Engineer: The target is a LuxR family transcriptional regulator from Nocardiaceae, possibly just one domain of it: MTTTTRRRPDQDGSATVRTDGHTDSTTYQRPSLTVREIEVLISWFRCDSKPAVAASMFLSLGTVNTHLTRIRQKYAAVGRPAPTKASLVARALQDGLIDIDEL

The starting nanobody, numbered sequentially along its chain, is: QVQLQESGGGLVQAGGSLRLSCTASGRTSSIKYMGWFRQAPGKDREFVAAIIWRVGSTDNAGSVKGRFTISRDNAKNTVYLQMNSLKPEDTAVYYCAAKDDIPGNSVDQYTYWGQGTQVTVSS

Analyst: Every structure and binding outcome here is predicted from a modeled interface, not measured.

Engineer: Does G56D/P103R leave binding unchanged?

Analyst: No, predicted binding goes down, so the starting design remains the baseline. In the binder, Pro103 of CDR3 rests against target Ile42, while Gly56 of CDR2 has no lasting partner. The mutant cannot be placed reliably on the target. Trading a rigid, nonpolar ring for a flexible, charged chain may spoil the fit at Ile42, though G56D could also contribute.

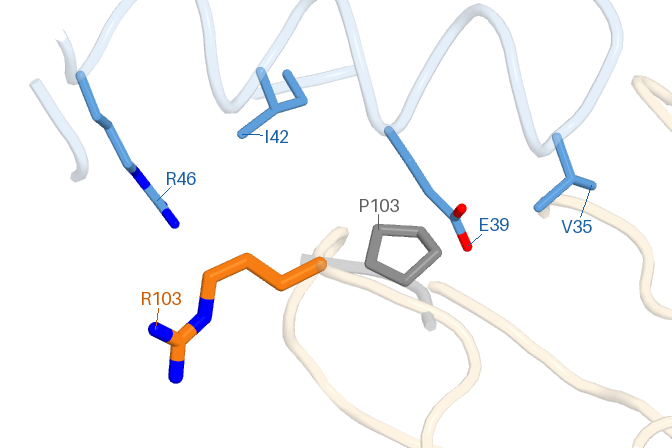
P103R near target Val35, Glu39, Ile42 and Arg46, with the old side chain gray, the new one orange and target residues blue. Each close-up shows one of several predicted models, with close polar atoms joined by dashes; the description keeps to bonds found in a majority of the models.

Engineer: Does G56K/D59E/I102S/G104Q compromise recognition of the target?

Analyst: Yes, predicted recognition suffers badly, and the baseline stays. Binder Asp59 originally meets target Val35, binder Ile102 lies against target Glu39 and Ile42, and the backbone of binder Gly104 hydrogen-bonds to Glu39. No dependable pose emerges afterward. Serine offers less nonpolar surface and glutamine may crowd the loop, but the four effects cannot be separated.

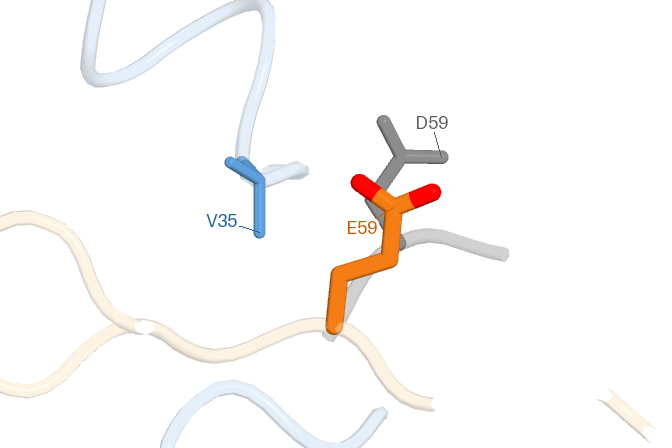
D59E beside target Val35.

Engineer: Which direction does affinity move with I52P/G56K/S57D/N105H?

Analyst: Sharply downward in the prediction, so these are dropped. In the baseline, binder Ile52 covers target Val35 and Ile38, binder Ser57 hydrogen-bonds to the target's Leu33 backbone, and binder Asn105 grazes target Glu39. The mutant's placement is uncertain. Proline restricts the backbone and might distort CDR2, among other possible causes.

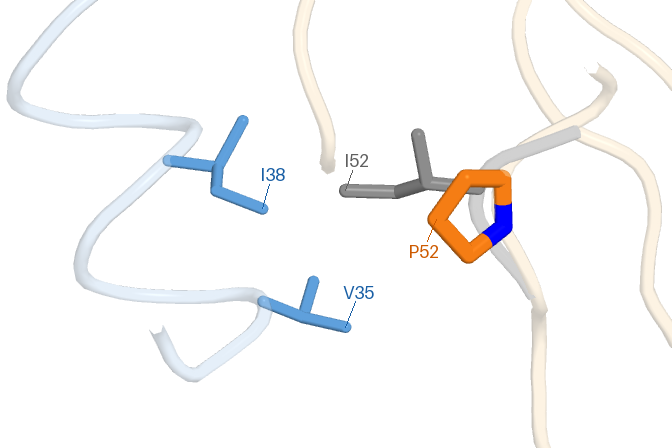
I52P laid onto the earlier design's pose, with target Val35 and Ile38.

Engineer: Does I52L/D101G leave binding unchanged?

Analyst: No, computed binding weakens, and the baseline holds. Leucine reshapes the binder side chain facing target Val35 and Ile38, while glycine removes the carboxylate that pairs binder Asp101 with target Arg46. Losing that salt bridge is a plausible cost, although there is no trustworthy pose to show the new contacts.

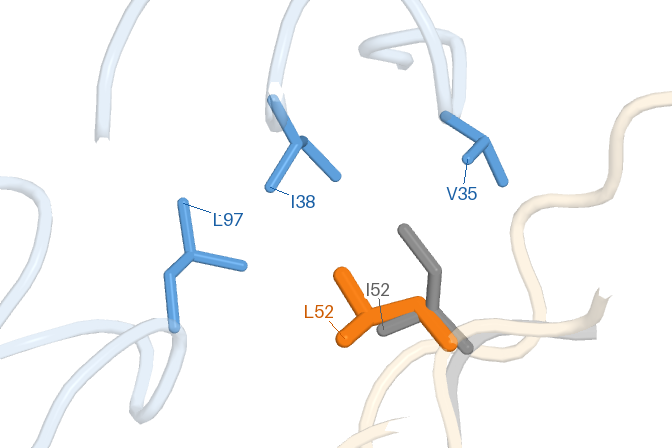
I52L with target Val35, Ile38 and Leu97.

Engineer: Does S57F/I102T compromise recognition?

Analyst: Yes, modeled recognition is poorer, and neither mutation is kept. Phenylalanine lacks the hydroxyl that binder Ser57 offers the target's Leu33 backbone. Threonine is smaller and more polar than binder Ile102, which leans on target Glu39 and Ile42. Either change might hurt, and the mutant's position is too uncertain to say which.

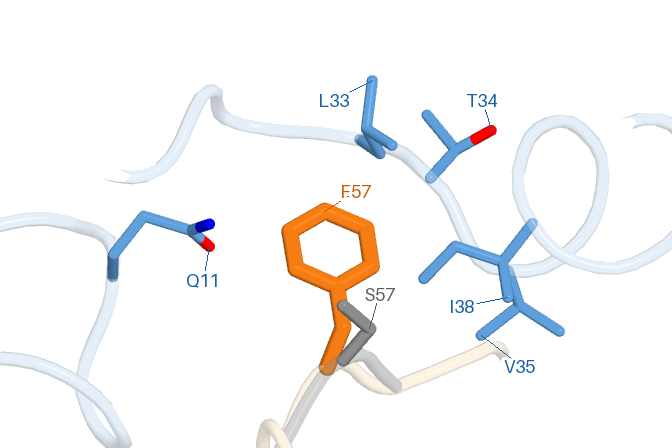
S57F overlaid on the earlier pose, with target Gln11, Leu33, Thr34, Val35 and Ile38.

Engineer: Which way does affinity move with I52L/D101S?

Analyst: Downward, by prediction, leaving the baseline in place. No convincing pose is found. Serine is polar but cannot replace the charge that binder Asp101 presents to target Arg46. However, both this replacement and D101G come with I52L, so altered packing at target Val35 and Ile38 explains the losses equally well.

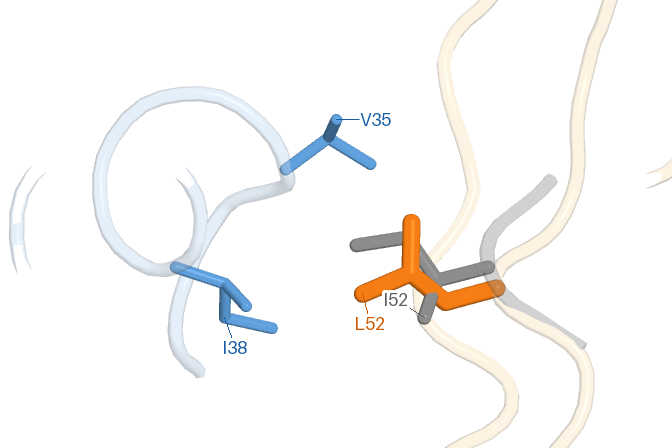
I52L next to target Val35 and Ile38.

Engineer: Does Y33W/G104M leave binding as it is?

Analyst: No, predicted binding falls, and the pair is set aside. Binder Tyr33 in CDR1 sits against target Val35, and binder Gly104 brings its backbone up to target Glu39. Both replacements add bulk at close contacts, so crowding seems possible, but the mutant has no reliable pose to confirm it.

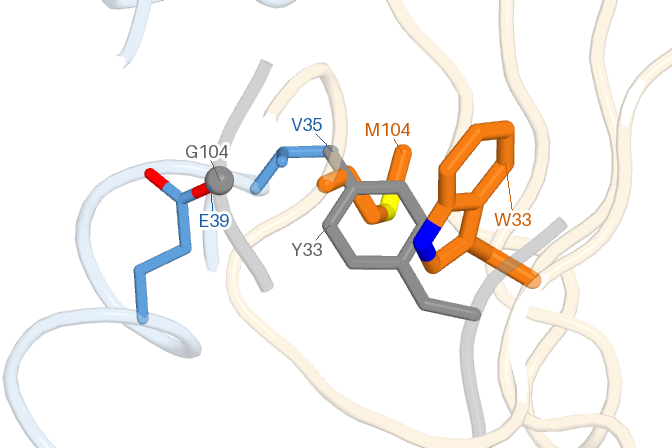
G104M and Y33W with target Val35 and Glu39.

Engineer: Does D101T/G104A compromise recognition?

Analyst: Yes, recognition is predicted to decline, so the baseline stands. These alter two polar links from CDR3: the salt bridge to target Arg46 and the backbone hydrogen bond to target Glu39. Threonine is uncharged, and even alanine disfavors some backbone shapes open to glycine. Either could matter, though the new arrangement is unresolved.

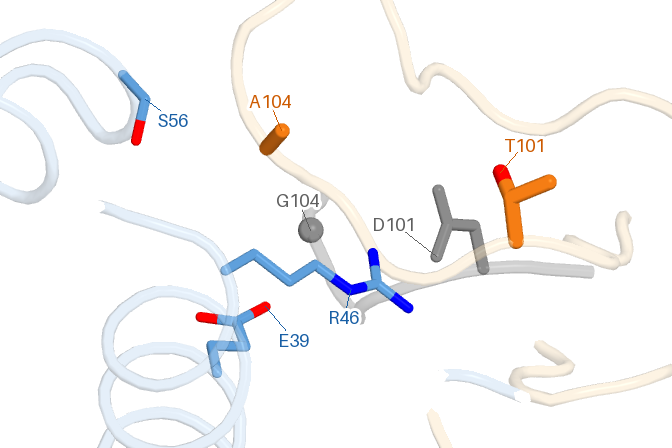
G104A and D101T placed on the earlier pose, with target Glu39, Arg46 and Ser56.

Engineer: Where does affinity go with T58Y/G104V?

Analyst: Computed affinity goes downward, and neither is carried forward. Binder Thr58 only brushes target Val35, whereas binder Gly104 hydrogen-bonds to target Glu39. The mutant again lacks a credible pose. Several different replacements of Gly104 now accompany losses, suggesting that the loop needs glycine, although each comes with other mutations.

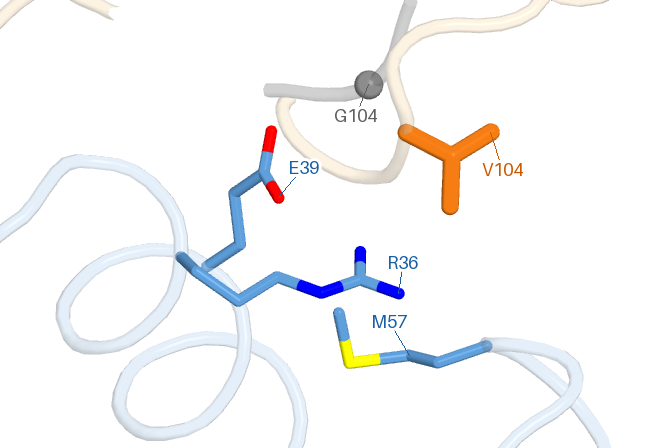
G104V near target Arg36, Glu39 and Met57.

Engineer: Does S57T/N105G/S106R/D108S leave binding unchanged?

Analyst: No, predicted binding goes up, and all four enter the baseline. Binder Thr57 trades serine's hydrogen bond to target Leu33 for packing against target Thr34, Val35 and Ile38, a largely nonpolar patch that may suit its extra methyl group. Binder Gly105 makes a backbone hydrogen bond to target Glu39, which asparagine only grazes. Binder Arg106 lightly contacts Glu39, where serine has no steady partner, and position 108 stays unengaged. The credit belongs to the set.

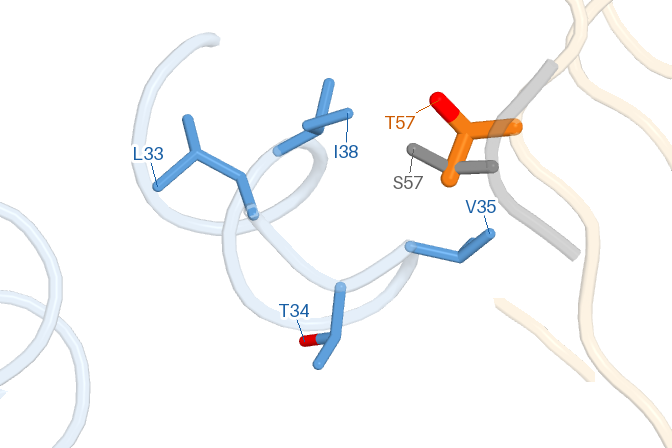
S57T with target Leu33, Thr34, Val35 and Ile38.

Engineer: Does Y33M/T58S compromise recognition?

Analyst: No, modeled recognition improves, and this becomes the baseline. Binder Met33 only skims target Val35, where tyrosine makes fuller contact, and position 58 touches it lightly before and after. In CDR3, Pro103 gains packing against target Glu39, and the backbone hydrogen bond to that residue passes from Gly105 to Gly104. The benefit may be indirect, since the mutated residues' own contacts do not explain it.

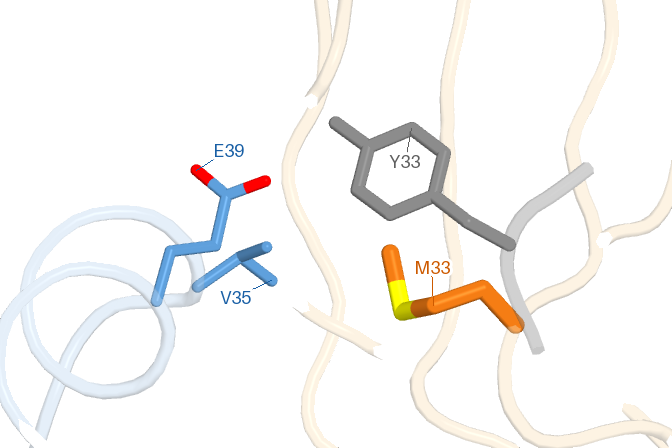
Y33M beside target Val35 and Glu39.

Engineer: Which direction does affinity take with R54Y/D59E?

Analyst: Downward in the model, so the baseline is retained. Binder Arg54 lies against target Gly96 and forms a salt bridge with target Asp99, but tyrosine keeps neither contact. Binder Glu59 still meets target Val35, as aspartate does. That makes the lost arginine the likelier cause, without clearing D59E.

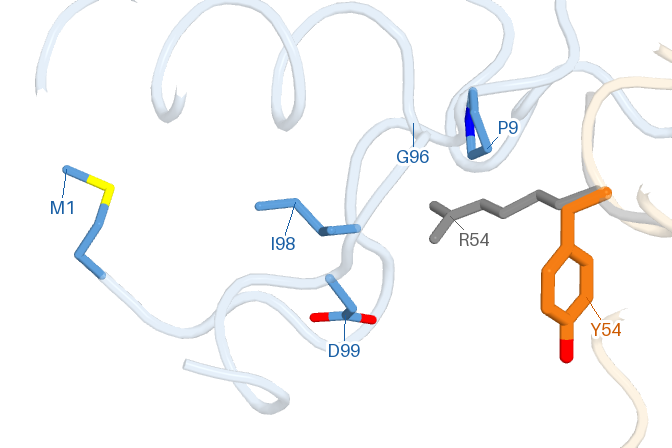
R54Y with target Met1, Pro9, Gly96, Ile98 and Asp99.

Engineer: Does W53V/V107R leave binding unchanged?

Analyst: No, computed binding rises, and both mutations join the baseline. Neither binder position has a lasting contact with the target before or after, and neighboring Ile52 even loses its packing against target Val35. The contacts do not account for this gain.

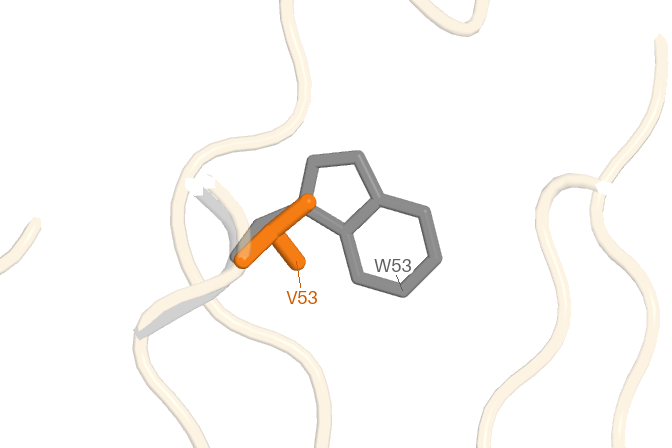
W53V, with no target residue near enough to draw.

Engineer: Does T57S/G104A compromise recognition?

Analyst: Yes, predicted recognition is much worse, and the pair is discarded. Binder Ser57 regains the hydrogen bond to target Leu33 but gives up threonine's packing on Thr34, Val35 and Ile38. Binder Ala104 loses the backbone bond to target Glu39, merely brushing it and Arg36. Binder Pro103 also leaves Glu39. New contacts from binder Ile52 to Val35 and binder Ile102 to Glu39 apparently cannot offset the losses in both loops.

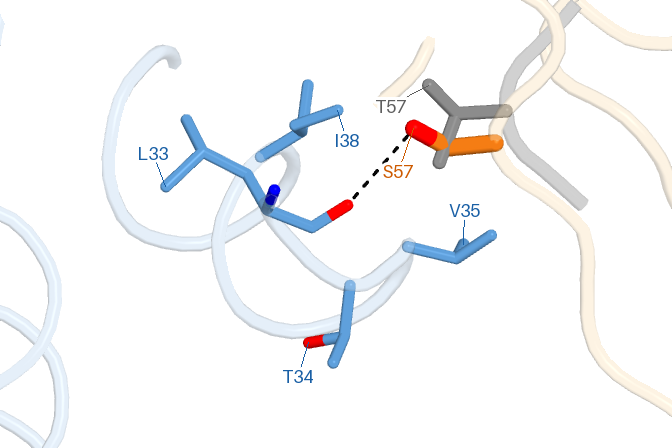
T57S among target Leu33, Thr34, Val35 and Ile38.

Engineer: Which way does affinity go with D101Y/R106Y?

Analyst: Expected affinity moves downward, and the baseline stays. Binder Tyr101 loses the salt bridge to target Arg46 and finds no substitute. Binder position 106 leaves target Phe58, where arginine now rests, to lie against target Val35, Arg36 and Glu39, with a backbone hydrogen bond to Glu39. Binder Ile52 and Ile102 gain packing too, while Pro103 moves from target Glu39 to Ser43. The lost charge pair may outweigh these additions.

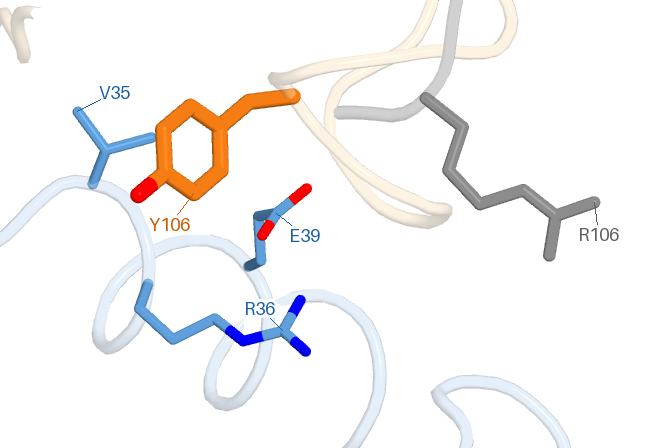
R106Y with the old binder laid onto the new pose, near target Val35, Arg36 and Glu39.

Engineer: Does R54Y/T57W leave binding unchanged?

Analyst: No, predicted binding drops steeply, so neither is adopted. Binder Tyr54 again forfeits arginine's contacts with target Gly96 and Asp99. Binder Trp57 keeps target Ile38 but exchanges Thr34 and Val35 for Arg30, Pro31, Leu33, Asp95 and Leu97. The binder shifts, its Val55 slipping from target Leu97 to Gly96 and its Pro103 and Gly104 losing their hold on Glu39. The large ring may fit only by displacing other contacts.

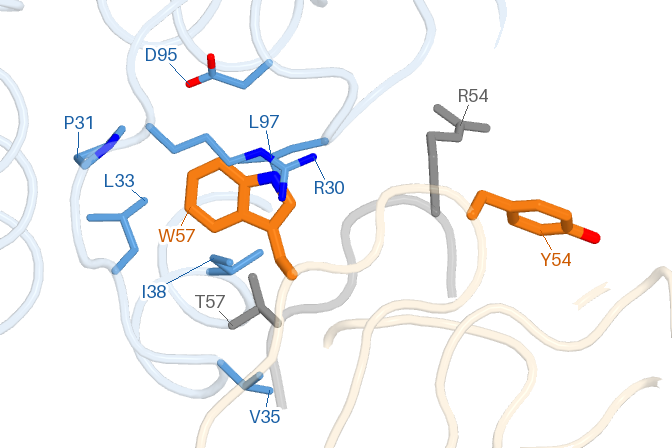
T57W and R54Y with target Arg30, Pro31, Leu33, Val35, Ile38, Asp95 and Leu97.

Engineer: Does V55L/T57W/D59E/G105A compromise recognition?

Analyst: Yes, severely in the prediction, and the baseline is unchanged. Binder Leu55 keeps target Leu97 and adds Gly96 and a backbone hydrogen bond to Arg30. Binder Glu59 gains a hydrogen bond to the target's Val35 backbone, and binder Ala105 bonds through its own backbone to Glu39. Yet binder Trp57 again abandons target Thr34 and Val35 for Arg30, Asp95 and Leu97, and the pose shifts. Tryptophan is the shared suspect, though never tested alone.

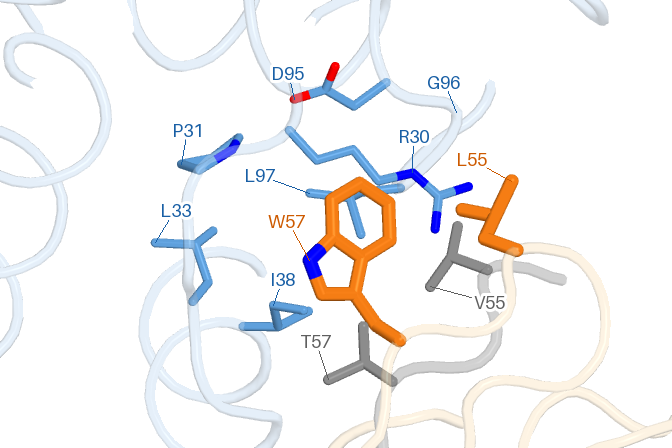
T57W and V55L with target Arg30, Pro31, Leu33, Ile38, Asp95, Gly96 and Leu97.

Engineer: Which design comes out best overall?

Analyst: The one carrying Y33M/W53V/S57T/T58S/N105G/S106R/V107R/D108S. It is predicted to bind far better than the start, and its interface is modeled with confidence. Its sequence is: QVQLQESGGGLVQAGGSLRLSCTASGRTSSIKMMGWFRQAPGKDREFVAAIIVRVGTSDNAGSVKGRFTISRDNAKNTVYLQMNSLKPEDTAVYYCAAKDDIPGGRRSQYTYWGQGTQVTVSS

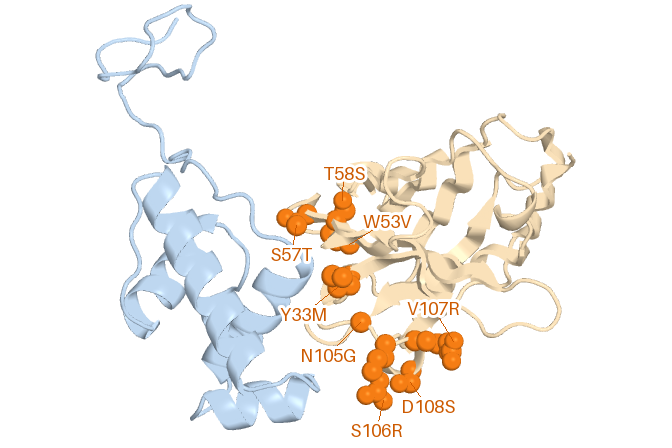
The final complex, with the target pale blue, the binder pale orange and side chains that differ from the start as orange spheres.

Engineer: What does this target want from a binder?

Analyst: The predictions favor compact packing on its Val35, Ile38 and Ile42 helix, supported by complementary charges. In CDR2, that means a small, branched Thr57 against target Thr34, Val35 and Ile38, aliphatic Ile52 and Val55 on target Ile38 and Leu97, and Asp59 beside Val35. In CDR3, nonpolar Ile102 and Pro103 cover target Ile42, Gly104 offers its backbone to target Glu39, and Arg106 reaches target Phe58. Binder Lys32, Arg54 and Asp101 pair with target Glu102, Asp99 and Arg46, respectively, although Lys32 is never varied.

The predictions disfavor designs that remove the charge at binder position 54 or 101, put an aromatic ring at 57, or give 104 any of the side chains tried. Added contacts are no guarantee of a gain, particularly when the pose moves. Because every round combines mutations, these preferences remain inferences from recurring patterns.